Interviewer: This site on a CopY family transcriptional regulator from Streptomycetaceae mixes positively charged side chains with small threonines and alanines. How does a 66-residue minibinder meet both kinds of surface?

The target is: MAEDGRAARRPHGELVADVLAILWQAEAPLTPQQISDALGRDLARTTVTTILARLYEKGTLTRTREGRGFAYAAVDDAAGLAAGRMRRELEREPRRDLVLKRFVSSLSEGDEEELRRLLLETGESE

The starting binder is: SKEEIREIVILKGMELYKEYLLNENDDEGMDKAVEQFMKVLDEYGVDDFDEIEEIIIEIVKRVKAQ

Folding the sequences together gives this model.
Amino acid sequence: MAEDGRAARRPHGELVADVLAILWQAEAPLTPQQISDALGRDLARTTVTTILARLYEKGTLTRTREGRGFAYAAVDDAAGLAAGRMRRELEREPRRDLVLKRFVSSLSEGDEEELRRLLLETGESE
Amino acid sequence: SKEEIREIVILKGMELYKEYLLNENDDEGMDKAVEQFMKVLDEYGVDDFDEIEEIIIEIVKRVKAQ
């Protein structure tokens, strides 16, 4: 019943947490150089870029082309992360319409009603 | 072993990143090297961000010490 002792006293996850905090406060995409500058630490740009690329690969970040490289942004919240994962799964399947039909069929009553409401809002020109 | 895997990943990362750590190269080339390093991490099952950070810091340290 020993508790895992790696919690509060080790510097685990500090770089990742700092990067995410910077991106969330910015609310706009940032390049690896901009993130490095905001960190205020003397880190190689290779280090920052590698962490960003891994976070993007796992769906935690989005990116857009900026010059010859990329600018990164945090997915807004847990809902945005979940939506991003759903979108990637849909993009991987050649029969998107079938996947969508099965997804909709599996929705709870409340989720179905909410989805219908949202689609009607999106379809109207307001 | 874990230590042997870590060493292999460091050495492969050094090979991929050396050009960009010792010389100025464009971002497009570095992005490609990073993409290849992600494949190395996947191949050897390195998925913990703290471990990845430690490995990259060691890569930079070794390359710059040469």
């Amino acid at each position: 019943m020993a508790e895992d002792g790696r919690a509060a006293r080790r510097p685990h996850g500090e770089l990742v947490a700092d990067v995410l905090a910077i991106l969330w406060q910015a609310e706009a995409p940032l390049t690896p150089q901009q993130i490095s500058d905001a960190l205020g630490r003397d880190l190689a740009r290779t280090t920052v870029t590698t962490i960003l690329a891994r976070l993007y690969e796992k769906g935690t970040l989005t990116r857009t082309r900026e010059g010859r490289g990329f600018a990164y942004a945090a997915v807004d919240d847990a809902a945005g992360l979940a939506a991003g994962r759903m979108r990637r799964e849909l993009e991987r399947e050649p029969r998107r319409d079938l996947v969508l039909k099965r997804f909709v069929s599996s929705l709870s009553e409340g989720d179905e009603e909410e989805l219908r409401r949202l689609l009607l809002e999106t379809g109207e020109s307001e | 072993s874990k230590e042997e895997i870590r060493e292999i990943v460091i050495l492969k990362g050094m090979e991929l990143y050396k050009e960009y750590l010792l010389n100025e190269n464009d971002d497009e080339g570095m992005d490609k090297a990073v993409e290849q390093f992600m494949k190395v991490l996947d191949e050897y099952g390195v998925d913990d961000f703290d471990e990845i950070e430690e490995i990259i810091i060691e890569i930079v340290k070794r390359v710059k010490a040469q």

Designer: We can compare each variant with its parent, the best design so far. Every structure and binding outcome here is computed, and none comes from measurement.

Interviewer: So if I introduce M38->L into the binder, does binding go down?

Designer: No, predicted binding goes up, and this becomes the parent. In binder helix 2, methionine rests against target R54, while leucine reaches both A53 and R54, although binder L41 loosens from R54. The branched side chain probably fits this patch better.

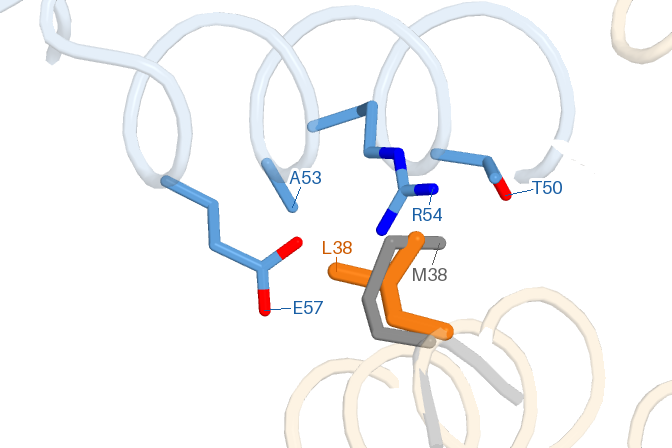
M38->L beside target A53 and R54, with the old side chain gray, the new one orange and target residues blue. Dashes in these pictures mark polar contacts in a single prediction; the text counts only contacts that most of the models share.

Interviewer: Describe the binding consequence of L38->Y or two.

Designer: Steep decline, as predicted. Leucine's fit against target A53 and R54 gives way to a complex that cannot be reliably modelled. The ring may be too bulky.

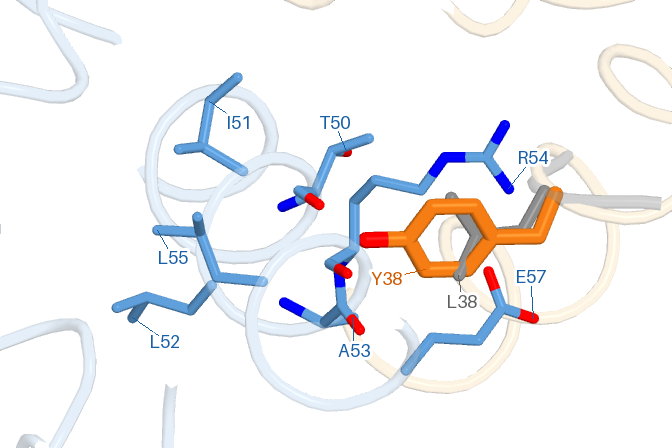
L38->Y overlaid on the parent's pose, near target A53 and R54.

Interviewer: Does E53->D improve recognition of the target?

Designer: No, predicted recognition worsens greatly. Glutamate in binder helix 3 lies against target L15, whereas aspartate only grazes L15 and T47. Binder V60 also loses target A44. The charge is unchanged, so reach seems to matter.

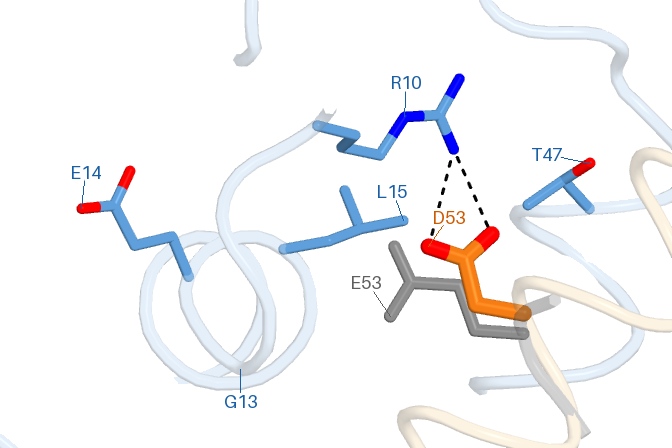
E53->D with target R10, L15 and T47.

Interviewer: Assess whether L38->V, I52->Q and I56->M together damage binding.

Designer: They do; modelled binding suffers. Valine keeps target R54 but loses A53. Glutamine hydrogen-bonds to R54, which isoleucine only brushed, and methionine trades target T50 for T46 while keeping T47. Binder D42 and D47 lose their salt bridges. No single substitution can be blamed.

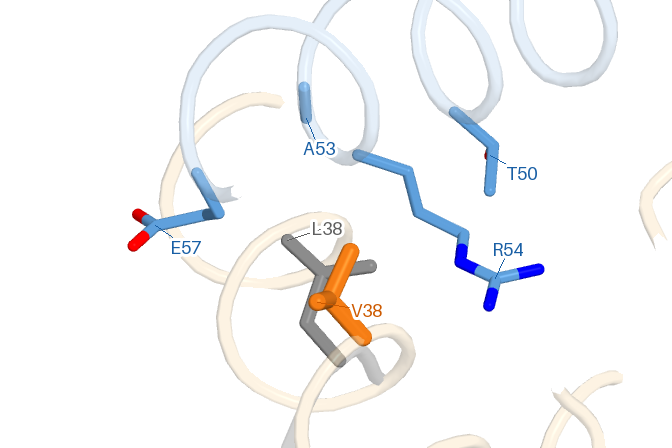
L38->V with target A53 and R54.

Interviewer: Is L41->Y something I'd regret ordering, binding-wise?

Designer: Probably; binding is expected to get much worse. Leucine in helix 2 hardly reaches target R54, and tyrosine only skims T50 and R54. Binder F49 and I56 gain contacts, but binder Y17 loses its hydrogen bond to target T50, and binder V60 leaves target A44. The larger ring may unsettle its neighbours.

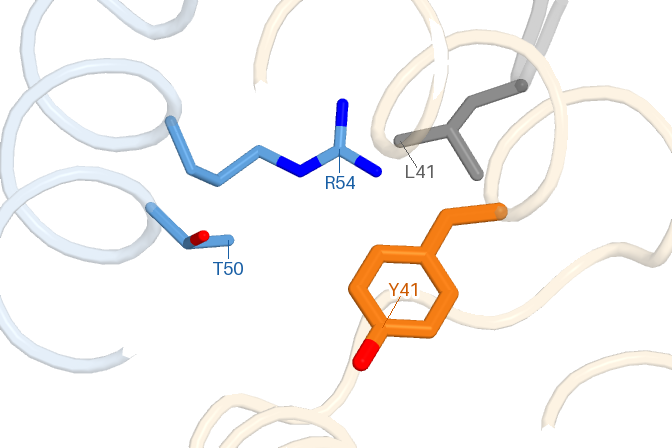
L41->Y with target T50 and R54.

Interviewer: Can D42->H, D47->W and F49->W be regarded as beneficial for engaging the target?

Designer: No, they are predicted to be highly detrimental. In the parent, D42 pairs with target R54, loop residue D47 pairs with R54 and K58, and F49 nestles among target V16, R54, L55 and K58. The variant has no dependable placement, perhaps because it removes two acids while adding bulk.

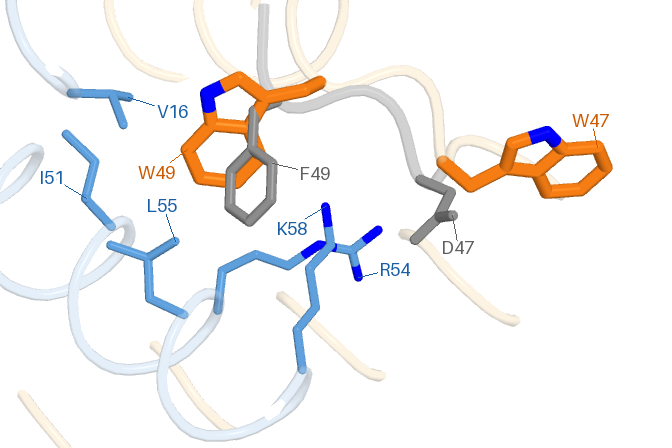
F49->W and D47->W with target V16, R54 and K58.

Interviewer: If I introduce D27->R, does binding go down?

Designer: Yes, predicted binding drops sharply. Aspartate in helix 2 forms a salt bridge with target R45 and touches R68. With arginine, no convincing arrangement emerges, plausibly because positive charges now face each other.

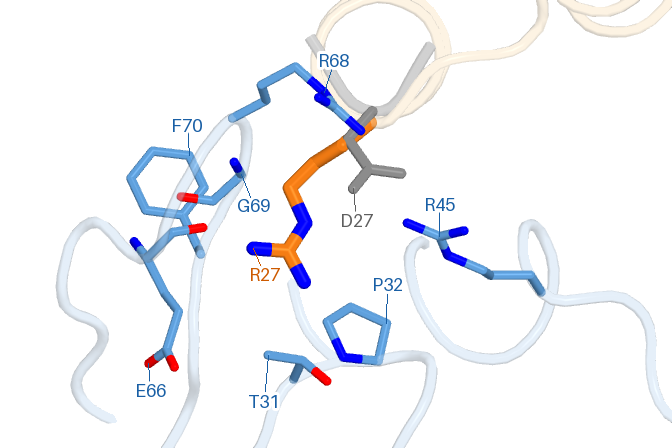
D27->R overlaid on the parent's pose, near target R45 and R68.

Interviewer: Give me a verdict on the effect of Y17->F, D31->S and L41->F.

Designer: Decline, in the prediction. In helix 1, F17 still meets target T46 but lacks the hydroxyl that bonded to T50. Serine scarcely reaches target F70, where aspartate made contact, and position 41 stays peripheral. Binder F37 loses target T50, while binder I56 gains T46. The individual costs can't be separated.

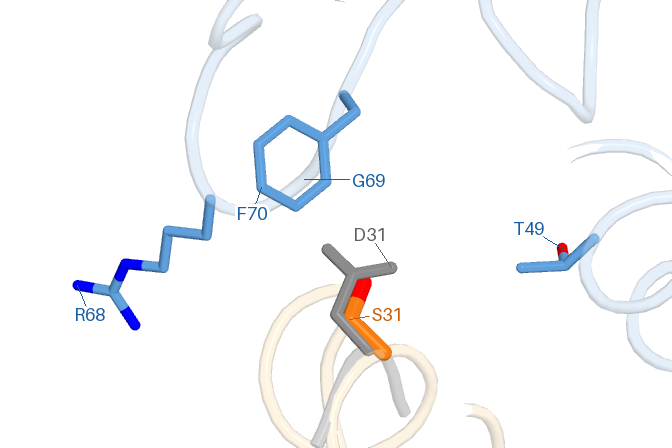
D31->S with target G69 and F70.

Interviewer: Do L41->F, D47->F and F49->H confer better recognition?

Designer: No, computed recognition is far poorer, and the binder's position becomes uncertain. L41 made little contact, but phenylalanine cannot replace D47's salt bridges to target R54 and K58. Histidine is also more polar than F49, which may suit target V16 and L55 poorly.

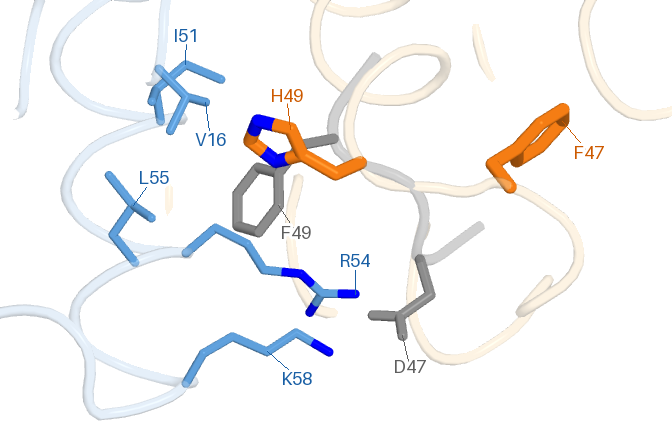
F49->H and D47->F overlaid on the parent's pose, near target V16, R54 and K58.

Interviewer: Assess whether Y17->L, V46->I and I56->V damage binding.

Designer: They do; predicted binding suffers badly. Leucine keeps target T46 but loses the hydrogen bond to T50. Loop position 46 retains its backbone bond to target R54, and position 56 still meets target T47 and T50. However, the binder shifts and its D47 loses the salt bridge to R54, so the cost may be spread across the interface.

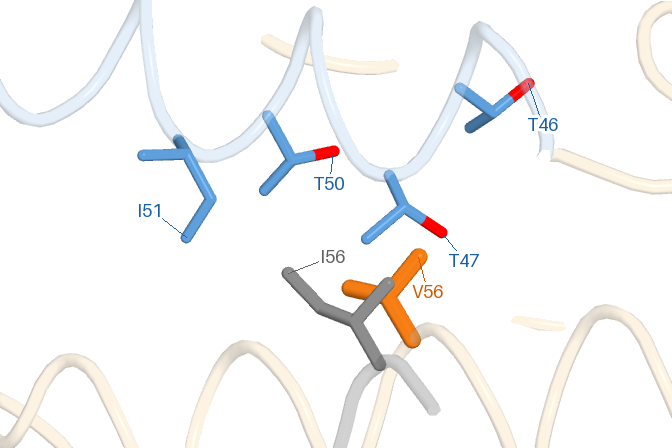
I56->V with target T47 and T50.

Interviewer: Would I regret ordering L21->I, D27->N and V60->I?

Designer: No, predicted binding improves, and all three pass into the new parent. The contacts don't readily explain it. Position 21 in helix 1 loosens from target T46, position 27 swaps its salt bridge with target R45 for a hydrogen bond, and position 60 in helix 3 loosens from target A44. Binder F49 does gain target I51.

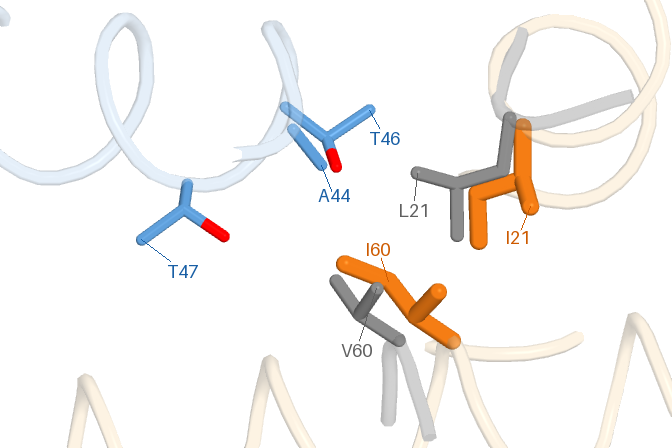
V60->I and L21->I with target A44, T46 and T47.

Interviewer: Can L38->K be regarded as beneficial?

Designer: No, it is strongly detrimental in the model. Leucine covered target A53 and R54, while the lysine variant has no reliable docking. A positive charge probably sits badly beside that arginine.

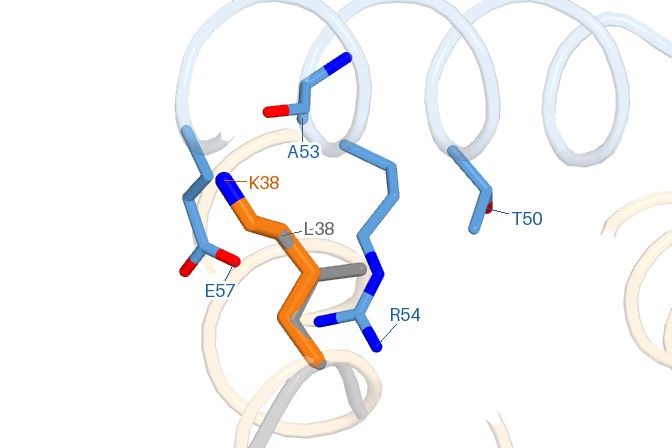
L38->K overlaid on the parent's pose, near target A53 and R54.

Interviewer: So with N25->Y, V34->S and F49->W, does binding go down?

Designer: Yes, it is predicted to fall steeply. Loop residue N25 had no steady partner, V34 touched target T49, and F49 lay among target V16, I51, R54, L55 and K58. The variant cannot be placed with confidence. Both variants carrying W49 fare this way, suggesting crowding, though neither isolates it.

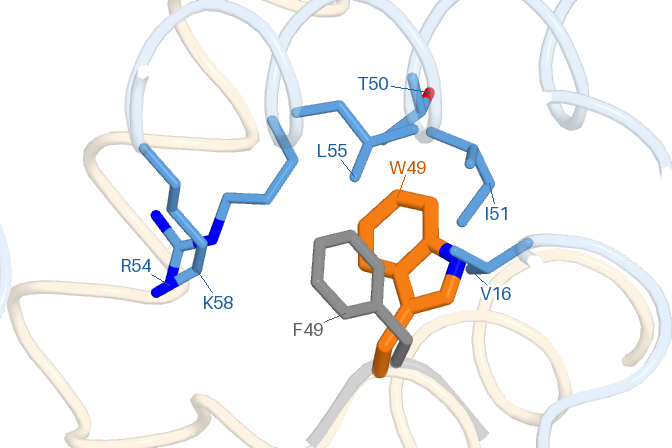
F49->W overlaid on the parent's pose, near target V16, I51 and L55.

Interviewer: Sum up E24->W, L38->Y and D50->F briefly.

Designer: A large predicted decline. In the parent, E24's backbone bonds to target R45, L38 covers target A53 and R54, and D50 meets target H12 and the G13 backbone. The variant docks differently, putting W24 against target V16, R54, L55 and K58, Y38 against target T46, and F50 against target R68 and G69. The original fit apparently cannot accommodate these rings together.

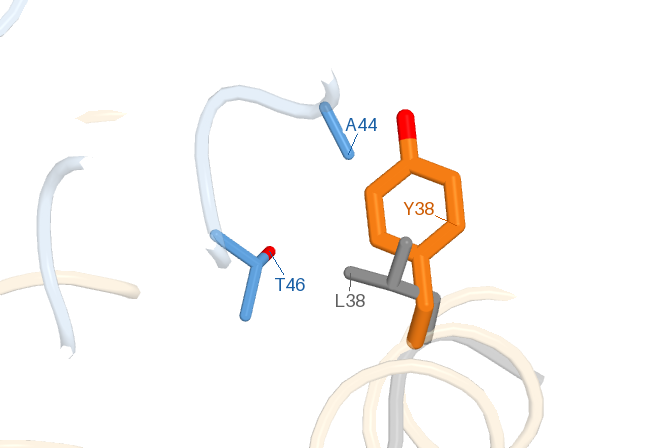
L38->Y near target A44 and T46, with the parent overlaid on the variant's pose.

Interviewer: Do E28->Q, F37->V and L38->F improve recognition?

Designer: No, expected recognition worsens greatly, with no trustworthy bound arrangement. Glutamine removes the charge that paired with target R68, valine shrinks the side chain lying on target T50, and phenylalanine puts a ring by target A53 and R54. Any of these could contribute.

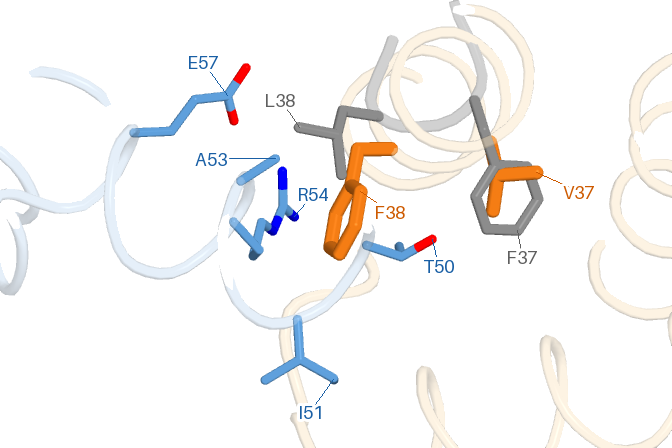
L38->F and F37->V overlaid on the parent's pose, near target T50, A53 and R54.

Interviewer: Assess whether N27->D, I56->M and I60->V damage binding.

Designer: They don't; predicted binding improves, and all three are kept. D27 restores the salt bridge to target R45 and contact with R68, while V60 settles back on target A44. M56 adds target T46 to the T47 and T50 that isoleucine covered. Binder I21 also gains T46, as binder Y17 loses it. Methionine appeared earlier in a poorer variant, so its value may depend on its company.

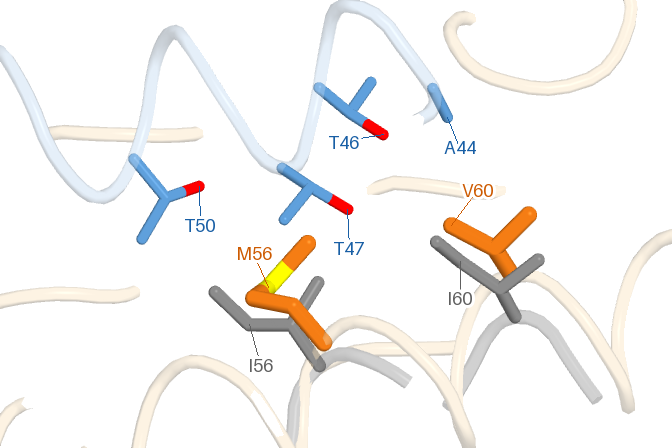
I56->M and I60->V with target A44, T46, T47 and T50.

Interviewer: Which design is best overall?

Designer: That last variant, which is predicted to bind far better than the start and has a confidently modelled interface. Its net substitutions are L21->I, M38->L and I56->M, and only the leucine's benefit is shown in isolation.

Its sequence is: SKEEIREIVILKGMELYKEYILNENDDEGMDKAVEQFLKVLDEYGVDDFDEIEEIMIEIVKRVKAQ

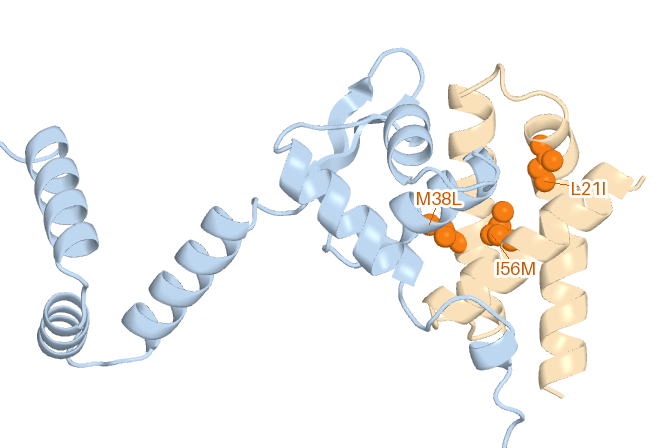
The final complex, with the target pale blue, the binder pale orange and side chains differing from the start as orange spheres.

Interviewer: So what does this target want from a binder?

Designer: The predictions favor acids facing its positive charges: binder D27 and E28 at target R45 and R68, and binder D42 and D47 around target R54 and K58, although neutral N27 works in one combination. Binder position 53 prefers the longer glutamate, which reaches target L15 and R10 in the best design.

They also favor well-fitted nonpolar side chains: L38 on target A53 and R54, F49 among target V16, I51 and L55, and M56 across the target's threonines, with binder Y17 hydrogen-bonding to T50. Support for F49, M56, Y17 and most of the acids comes from combined substitutions, so it is less certain. The predictions argue against positive charge at binder positions 27 and 38, aromatic rings at 38 and 41, and a shorter acid at 53.